The target was a DUF4399 domain-containing protein from Leptolyngbyaceae.

Target sequence: MLMVPAGQPVPEITVDIFPDPVNGWNLQVQTANWTFAPEAVNTASNLTEGHGHLYINGEQVTRIYGEWYHLPSLPPGEHVVTVGLNANGHEMLMYEGEPIEASVTVIVPDTAANM

Starting nanobody, numbered sequentially along its chain: QVQLQESGGGLVQPGGSLRLSCTASESIFRFSYMGWYRQISGKERELVARIFSIIGYTDYSDSVKGRFTITRDNTKNTVYLQMNSLKRGDTAVYYCNARKRIGLKATDIWGQGTQVTVSS

In silico complex, binder last:
């Protein structure tokens, strides 16, 4: 874990999710005081750049390096989709004892899967 | 409206054990953490233990380290506090807590409180 000290800009994150017209979902990740830096992954960490870690119901799925990420189809049910900010060395960023992360809930209807 | 349903607690002798549980009305992954605070008579409510939802990291107050253990069952949206080697100083009302973050705002959700009394 990597702590962001008081007295400097703190990275912020929000997430939204949208159905894709063809299949799956499109996740939008918006940040402030943060730069996605895919070219710097696995290098020395700092507090202003890195990547996102994507979780679905607490299970880490992949890394996110930008504002938009396409999720393929999800099984029916409730899915809590979370993105946490991580430095280039893969440390989760923390502020005031809490991870810098955001979540959105998607409910996938159980219609075609039960046919 | 998130609801927290607590159970456990009661009267126990010094050196004894109790197990508290707390079940949330929605997915634990919608909170940044769940845990317990306690209020000892005449004192402010204080952190006892918490477990972070995504990373699973646990955090304990110094007064309970090595004696209390927080665990969870994510399929039941439930956290458990195993309290061992109880001391008279552990007598308090124990409140389940869930921390929910929406945007930049954080909201604490509280259970009704569970009395734990350690007395011979």

All structures and binding effects described here were computed, and none was measured in an experiment.

Design 1 made the nanobody edits Ile54→Leu/Leu104→Phe. In CDR2, Ile54 had rested against target Tyr55 and Thr82, while Leu104 in CDR3 had met target Glu12. The pair was predicted to be severely damaging. No reliable pose emerged, so the contacts could not show whether the altered branching or the larger ring was responsible.

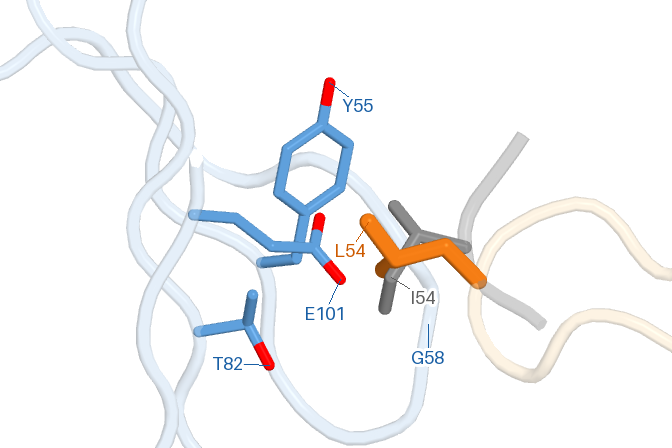
Ile54→Leu beside target Tyr55 and Thr82, with the old side chain in gray, the new one in orange and target residues in blue. These views use one predicted model apiece and draw its polar contacts as dashes; the text follows the consensus of the predictions, so the two can differ.

Design 2 tried Arg101→Glu/Leu104→Gly in CDR3, where Arg101 had formed a salt bridge with target Glu98 and Leu104 had touched target Glu12. These edits were predicted to be highly damaging, and the binder could not be placed with confidence. An acid facing Glu98 may have been repelled, though glycine also removed a packing side chain.

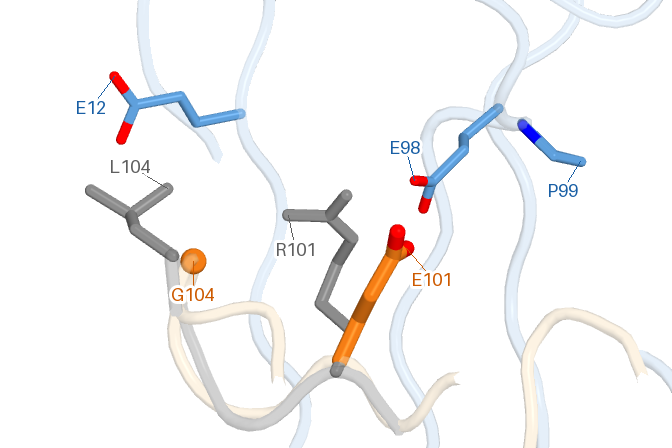
Arg101→Glu/Leu104→Gly overlaid on the earlier pose, near target Glu12, Glu98 and Pro99.

Design 3 changed CDR1 with Ser27→Asn/Phe29→Thr/Arg30→Thr. Ser27 had grazed target Glu78 and Val80, Phe29 had covered target Asn57, Gly58 and Val80, and Arg30 had leaned on that same valine. The combination was predicted to be strongly damaging. Its pose was uncertain, but the short threonines plausibly left this patch uncovered.

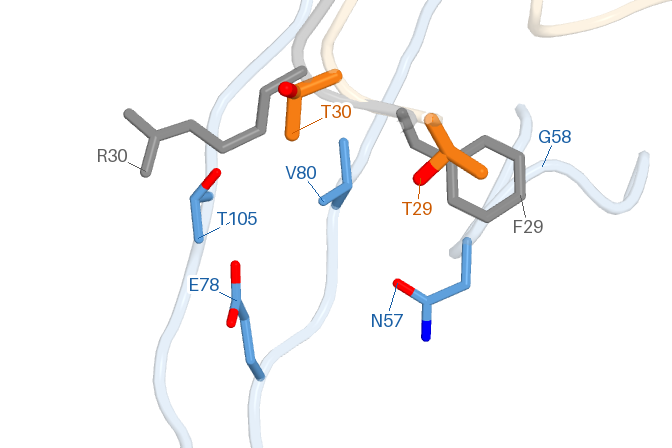
Phe29→Thr/Arg30→Thr with target Asn57, Gly58, Glu78 and Val80.

Design 4 carried Phe29→Lys/Tyr33→Leu, replacing the CDR1 rings that lay on the target's Asn57, Gly58 and Val80 patch and on its Glu98, respectively. The predicted effect was very damaging, with no dependable pose. Losing flat aromatic surfaces was a possible cause, and the starting nanobody remained the current lead.

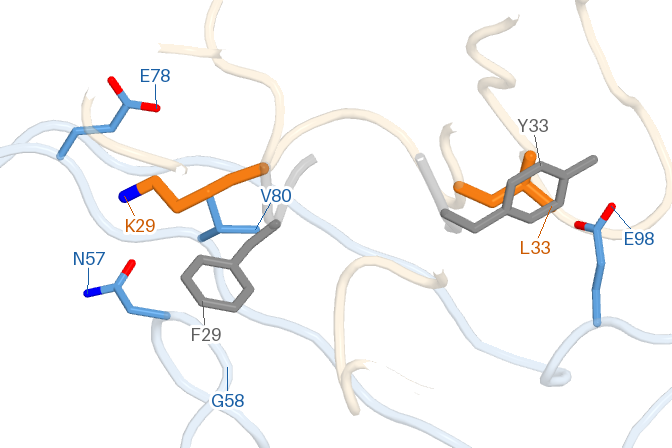
Phe29→Lys/Tyr33→Leu near target Asn57, Val80 and Glu98.

Design 5 introduced Ile54→His/Arg101→Lys. Ile54 had contacted target Tyr55 and Thr82, and Arg101 had paired with target Glu98. This was predicted to be advantageous, and both edits entered the current lead. His54 packed against target Thr82 and Glu101 and hydrogen-bonded to Glu101 and Ser103, whereas Lys101 only brushed Glu98. Binder Ile55 and Tyr57 gained packing as Tyr33 and Leu104 lost theirs. A closer CDR2 fit may have outweighed the lost salt bridge.

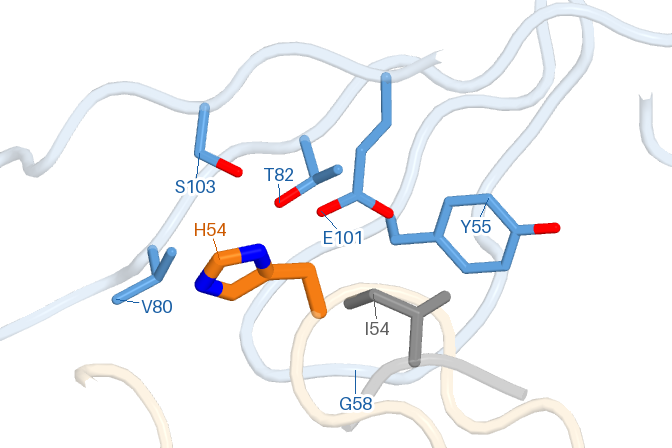
Ile54→His among target Tyr55, Thr82, Glu101 and Ser103.

Design 6 applied Phe29→Arg/Ile55→Leu. In the current lead, Phe29 sat on target Asn57 and Val80, and Ile55 of CDR2 on target Tyr55, Met92 and Pro99. The edits were predicted to be severely damaging and gave no trustworthy pose. A charged group may have suited the valine patch poorly, although the reshaped residue 55 could also have contributed.

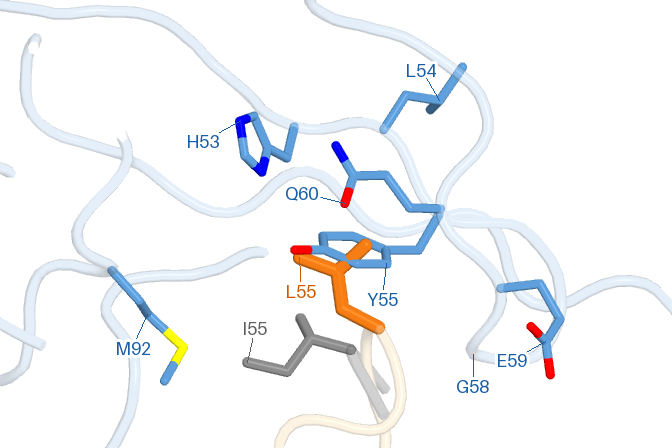
Ile55→Leu overlaid on the earlier pose, near target Tyr55, Gly58 and Met92.

Design 7 made Arg50→Lys/Ser53→Arg in CDR2, where the old residues had only skimmed target Gly97 and Gly58, respectively. Predicted to be advantageous, it became the current lead. Lys50 hydrogen-bonded to the Gly97 backbone, and Arg53 formed a salt bridge with target Glu101 and a hydrogen bond to Ser103. The pose shifted, pairing binder Arg30 with target Glu78, returning binder Tyr33 to target Glu98 and moving binder Ile55 toward target Gly58. Better charge matching on this acidic surface probably helped.

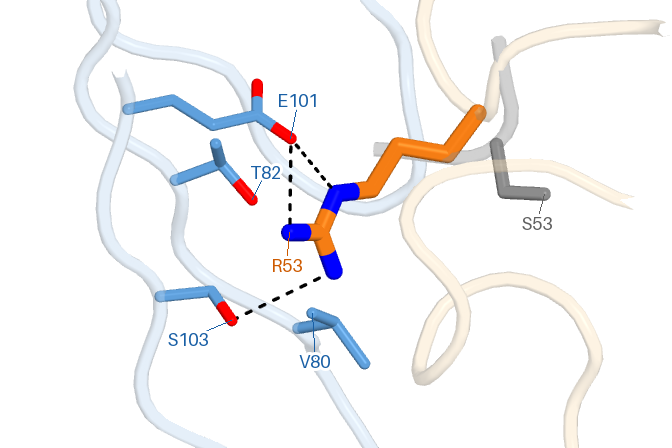
Ser53→Arg with target Thr82, Glu101 and Ser103.

Design 8 tested Phe52→Val/Ile55→Thr in CDR2. Phe52 had lain against target Met94 and Pro99, while Ile55 had touched target Gly58 and Glu59 and shared a backbone hydrogen bond with Gly58. The result was predicted to be highly damaging. Both smaller residues met target Met92 and Val52 kept Pro99, but binder His54 lost Met92 and traded its hydrogen bond to target Glu101 for one to Thr82. Reduced bulk seemed to have reseated the loop unfavorably.

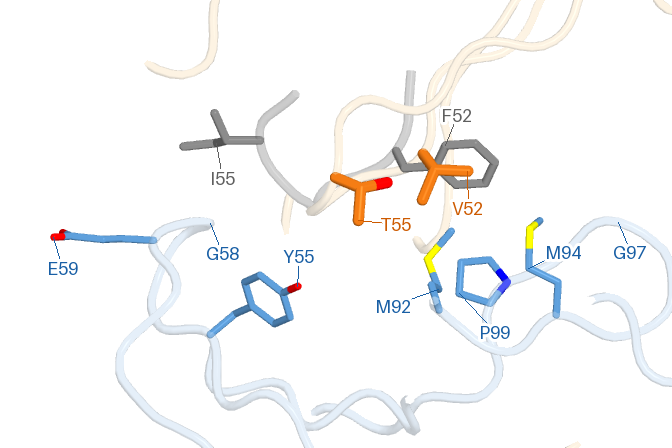
Phe52→Val/Ile55→Thr near target Gly58, Met92, Met94 and Pro99.

Design 9 brought His54→Ile/Ile55→Glu. His54 had contacted target Tyr55, Met92 and Glu101, hydrogen-bonding to the last, and Ile55 had lain along target Gly58 and Glu59. The pair was predicted to be advantageous and was carried forward. Ile54 kept the histidine's packing partners and added target Thr82. Glu55 preserved the backbone bond to Gly58 and both touched and hydrogen-bonded to target Tyr55. With binder Arg53 now engaging Glu101, a polar residue at 54 was perhaps no longer useful.

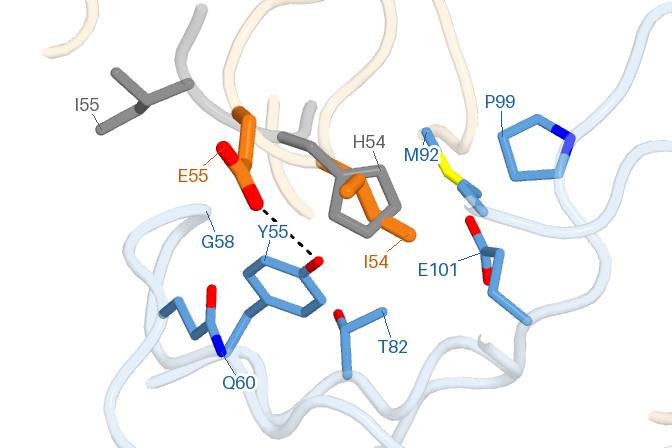
His54→Ile/Ile55→Glu among target Tyr55, Gly58, Thr82, Met92 and Glu101.

Design 10 combined Arg53→Tyr/Lys101→His. Arg53 had bonded to target Glu101 and Ser103, and binder Lys101 had by then reached the backbone of that same glutamate. The change was predicted to be strongly damaging, leaving the pose unresolved. Neither ring would normally carry a full positive charge, a likely drawback beside this acid.

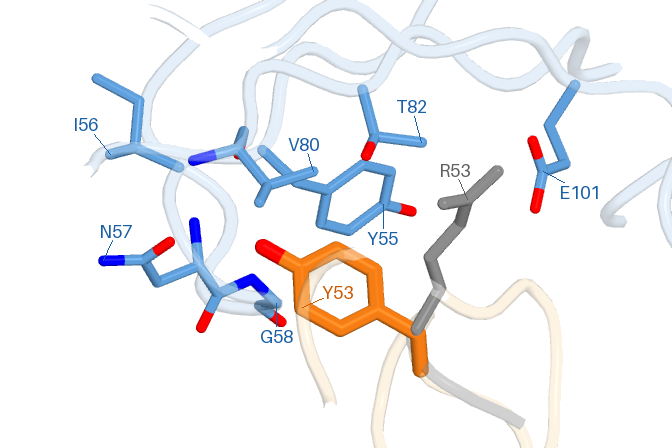
Arg53→Tyr overlaid on the earlier pose, near target Val80, Thr82 and Glu101.

Design 11 made Ser32→Asn/Arg53→Ser. Ser32 in CDR1 had lightly touched target Glu98 and Glu101, while Arg53 had held Glu101 and Ser103. This too was predicted to be very damaging. Asn32 stayed marginal, Ser53 found no consistent partner, and binder Lys50 and Glu55 lost their bonds to the target backbone. Those wider losses suggested that Arg53 helped position the whole loop.

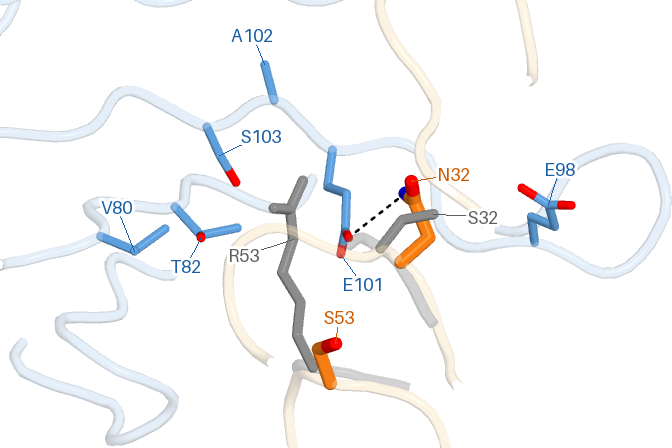
Ser32→Asn/Arg53→Ser with target Glu98, Glu101 and Ser103.

Design 12 tried Arg53→Lys/Glu55→Tyr, replacing the arginine at target Glu101 and Ser103 and the glutamate at target Tyr55 and Gly58. A severely damaging effect was predicted. Lys53 reproduced the salt bridge and hydrogen bond, while the binder's new tyrosine kept only the backbone bond to Gly58. Lost contact with target Tyr55 was the most visible explanation, but lysine may also have been a poor substitute for arginine's broad guanidinium group.

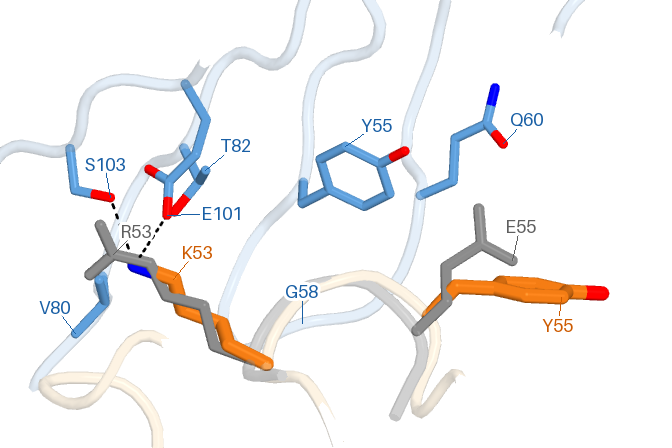
Arg53→Lys/Glu55→Tyr near target Tyr55, Gly58, Glu101 and Ser103.

Design 13 carried Lys50→Arg/Arg53→Thr/Lys101→Arg. The lysines had bonded to the target backbone at Gly97 and Glu101, and Arg53 to target Glu101 and Ser103. The set was predicted to be damaging. Arg101 formed a salt bridge with target Glu98, but Arg50 scarcely reached Gly97 and Thr53 made no lasting contact. Binder Glu55 lost its backbone bond and approached target Glu101, so repulsion between acids may have added to the cost.

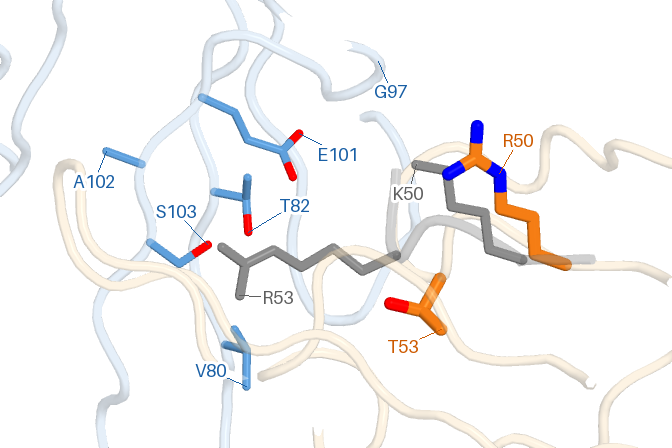
Lys50→Arg/Arg53→Thr with target Gly97, Glu101 and Ser103.

Design 14 introduced Phe29→Tyr/Lys50→Arg/Tyr57→Arg. Phe29 had covered target Asn57, Gly58 and Val80, Lys50 had bonded to target Gly97, and Tyr57 in CDR2 had touched target Met1 and Met92. Together they were predicted to be advantageous, and all joined the current lead. Tyr29 retained the ring's packing and added a hydrogen bond to the Asn57 backbone, Arg50 kept the Gly97 bond, and Arg57 kept Met92. Binder Phe52 and Leu104 also gained target Glu98 and Glu12, respectively. The new hydroxyl was a plausible contributor, though it was never tested alone.

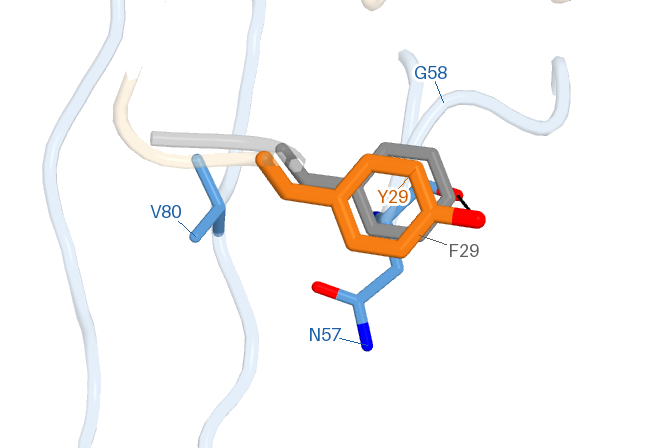
Phe29→Tyr beside target Asn57, Gly58 and Val80.

Design 15 made Tyr33→Phe/Phe52→Tyr. Both old rings had rested on target Glu98, and Phe52 also on Pro99. The exchange was predicted to be damaging. Phe33 still met Glu98, while Tyr52 left it, kept Pro99 and hydrogen-bonded to the target's Gly97 backbone. These small contact changes did not clearly explain the outcome.

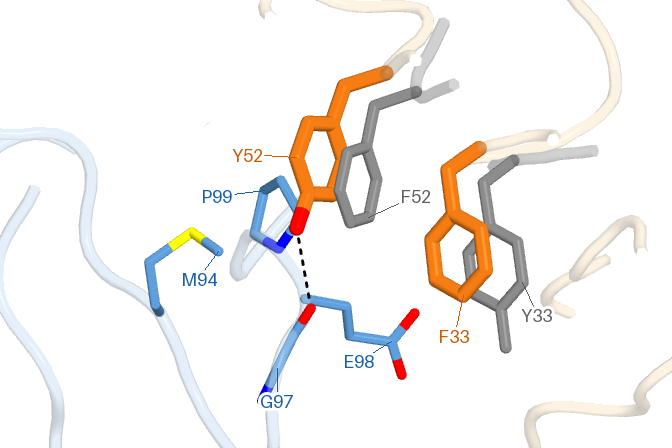
Tyr33→Phe/Phe52→Tyr near target Gly97, Glu98 and Pro99.

Design 16 tested Ser27→Asn/Phe52→Ser/Gly103→Trp. Ser27 and CDR3's Gly103 had made glancing contact with target Glu78 and Thr14, respectively, and Phe52 had covered target Glu98 and Pro99. The edits were predicted to be damaging. Asn27 settled against Glu78, Trp103 reached target Glu12 and binder Arg50 paired with Glu98, but Ser52 hardly touched Pro99. Binder Tyr29, Glu55 and Lys101 lost their bonds to the target backbone. The added contacts apparently did not make up for those bonds and the missing ring.

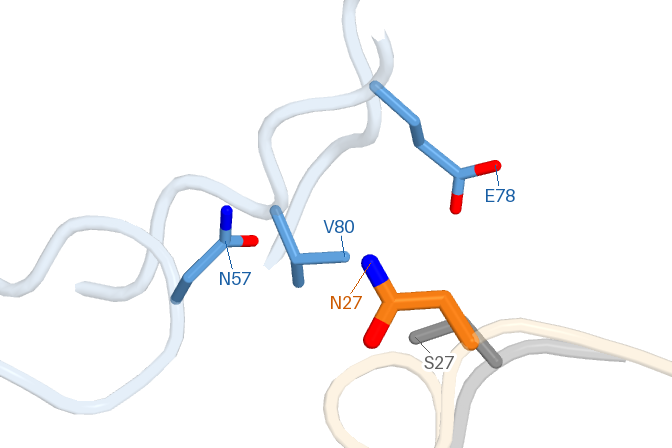
Ser27→Asn with target Asn57, Glu78 and Val80.

The best overall was design 14, predicted to be strongly advantageous relative to the start, with a confidently modelled interface. It carried Phe29→Tyr/Ser53→Arg/Ile55→Glu/Tyr57→Arg/Arg101→Lys, positions 50 and 54 having returned to their original residues.

Final sequence: QVQLQESGGGLVQPGGSLRLSCTASESIYRFSYMGWYRQISGKERELVARIFRIEGRTDYSDSVKGRFTITRDNTKNTVYLQMNSLKRGDTAVYYCNARKKIGLKATDIWGQGTQVTVSS

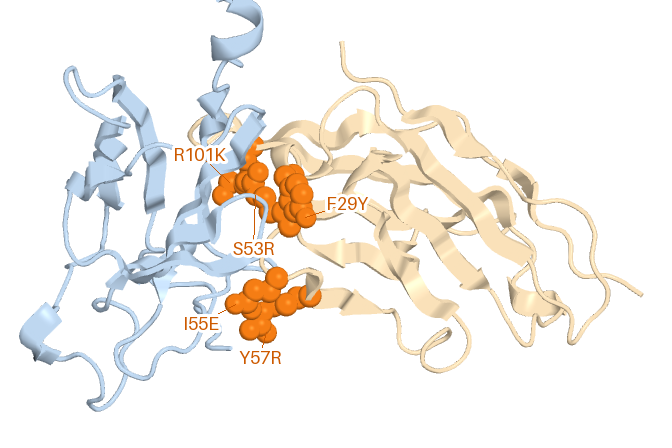
The final complex, with the target in pale blue, the binder in pale orange and side chains that differ from the start as orange spheres.

The predictions favored an interface centered on CDR2, with arginine at binder position 53 reaching target Glu101 and Ser103. Every design that replaced this arginine fared worse, though always alongside other edits. Next to it, they favored isoleucine at 54 against target Tyr55, Thr82 and Met92, and glutamate at 55 bonding to target Tyr55 while its backbone paired with Gly58. Aromatic rings were preferred at binder position 29, over target Asn57, Gly58 and Val80, and at 33 and 52, along the target loop bearing Glu98 and Pro99.

Basic residues completed the modelled fit: binder Arg30 and Arg99 paired with target Glu78 and Glu98, binder Lys101 bonded to the target's Glu101 backbone, and either lysine or arginine at 50 could reach target Gly97. Because edits always came in groups, each single-position preference remained an inference. With that limit, the predictions argued against removing the rings at 29 or 52, shortening or neutralizing residue 53, placing acids close to target Glu98 or Glu101, and giving up backbone hydrogen bonds for extra packing at the rim.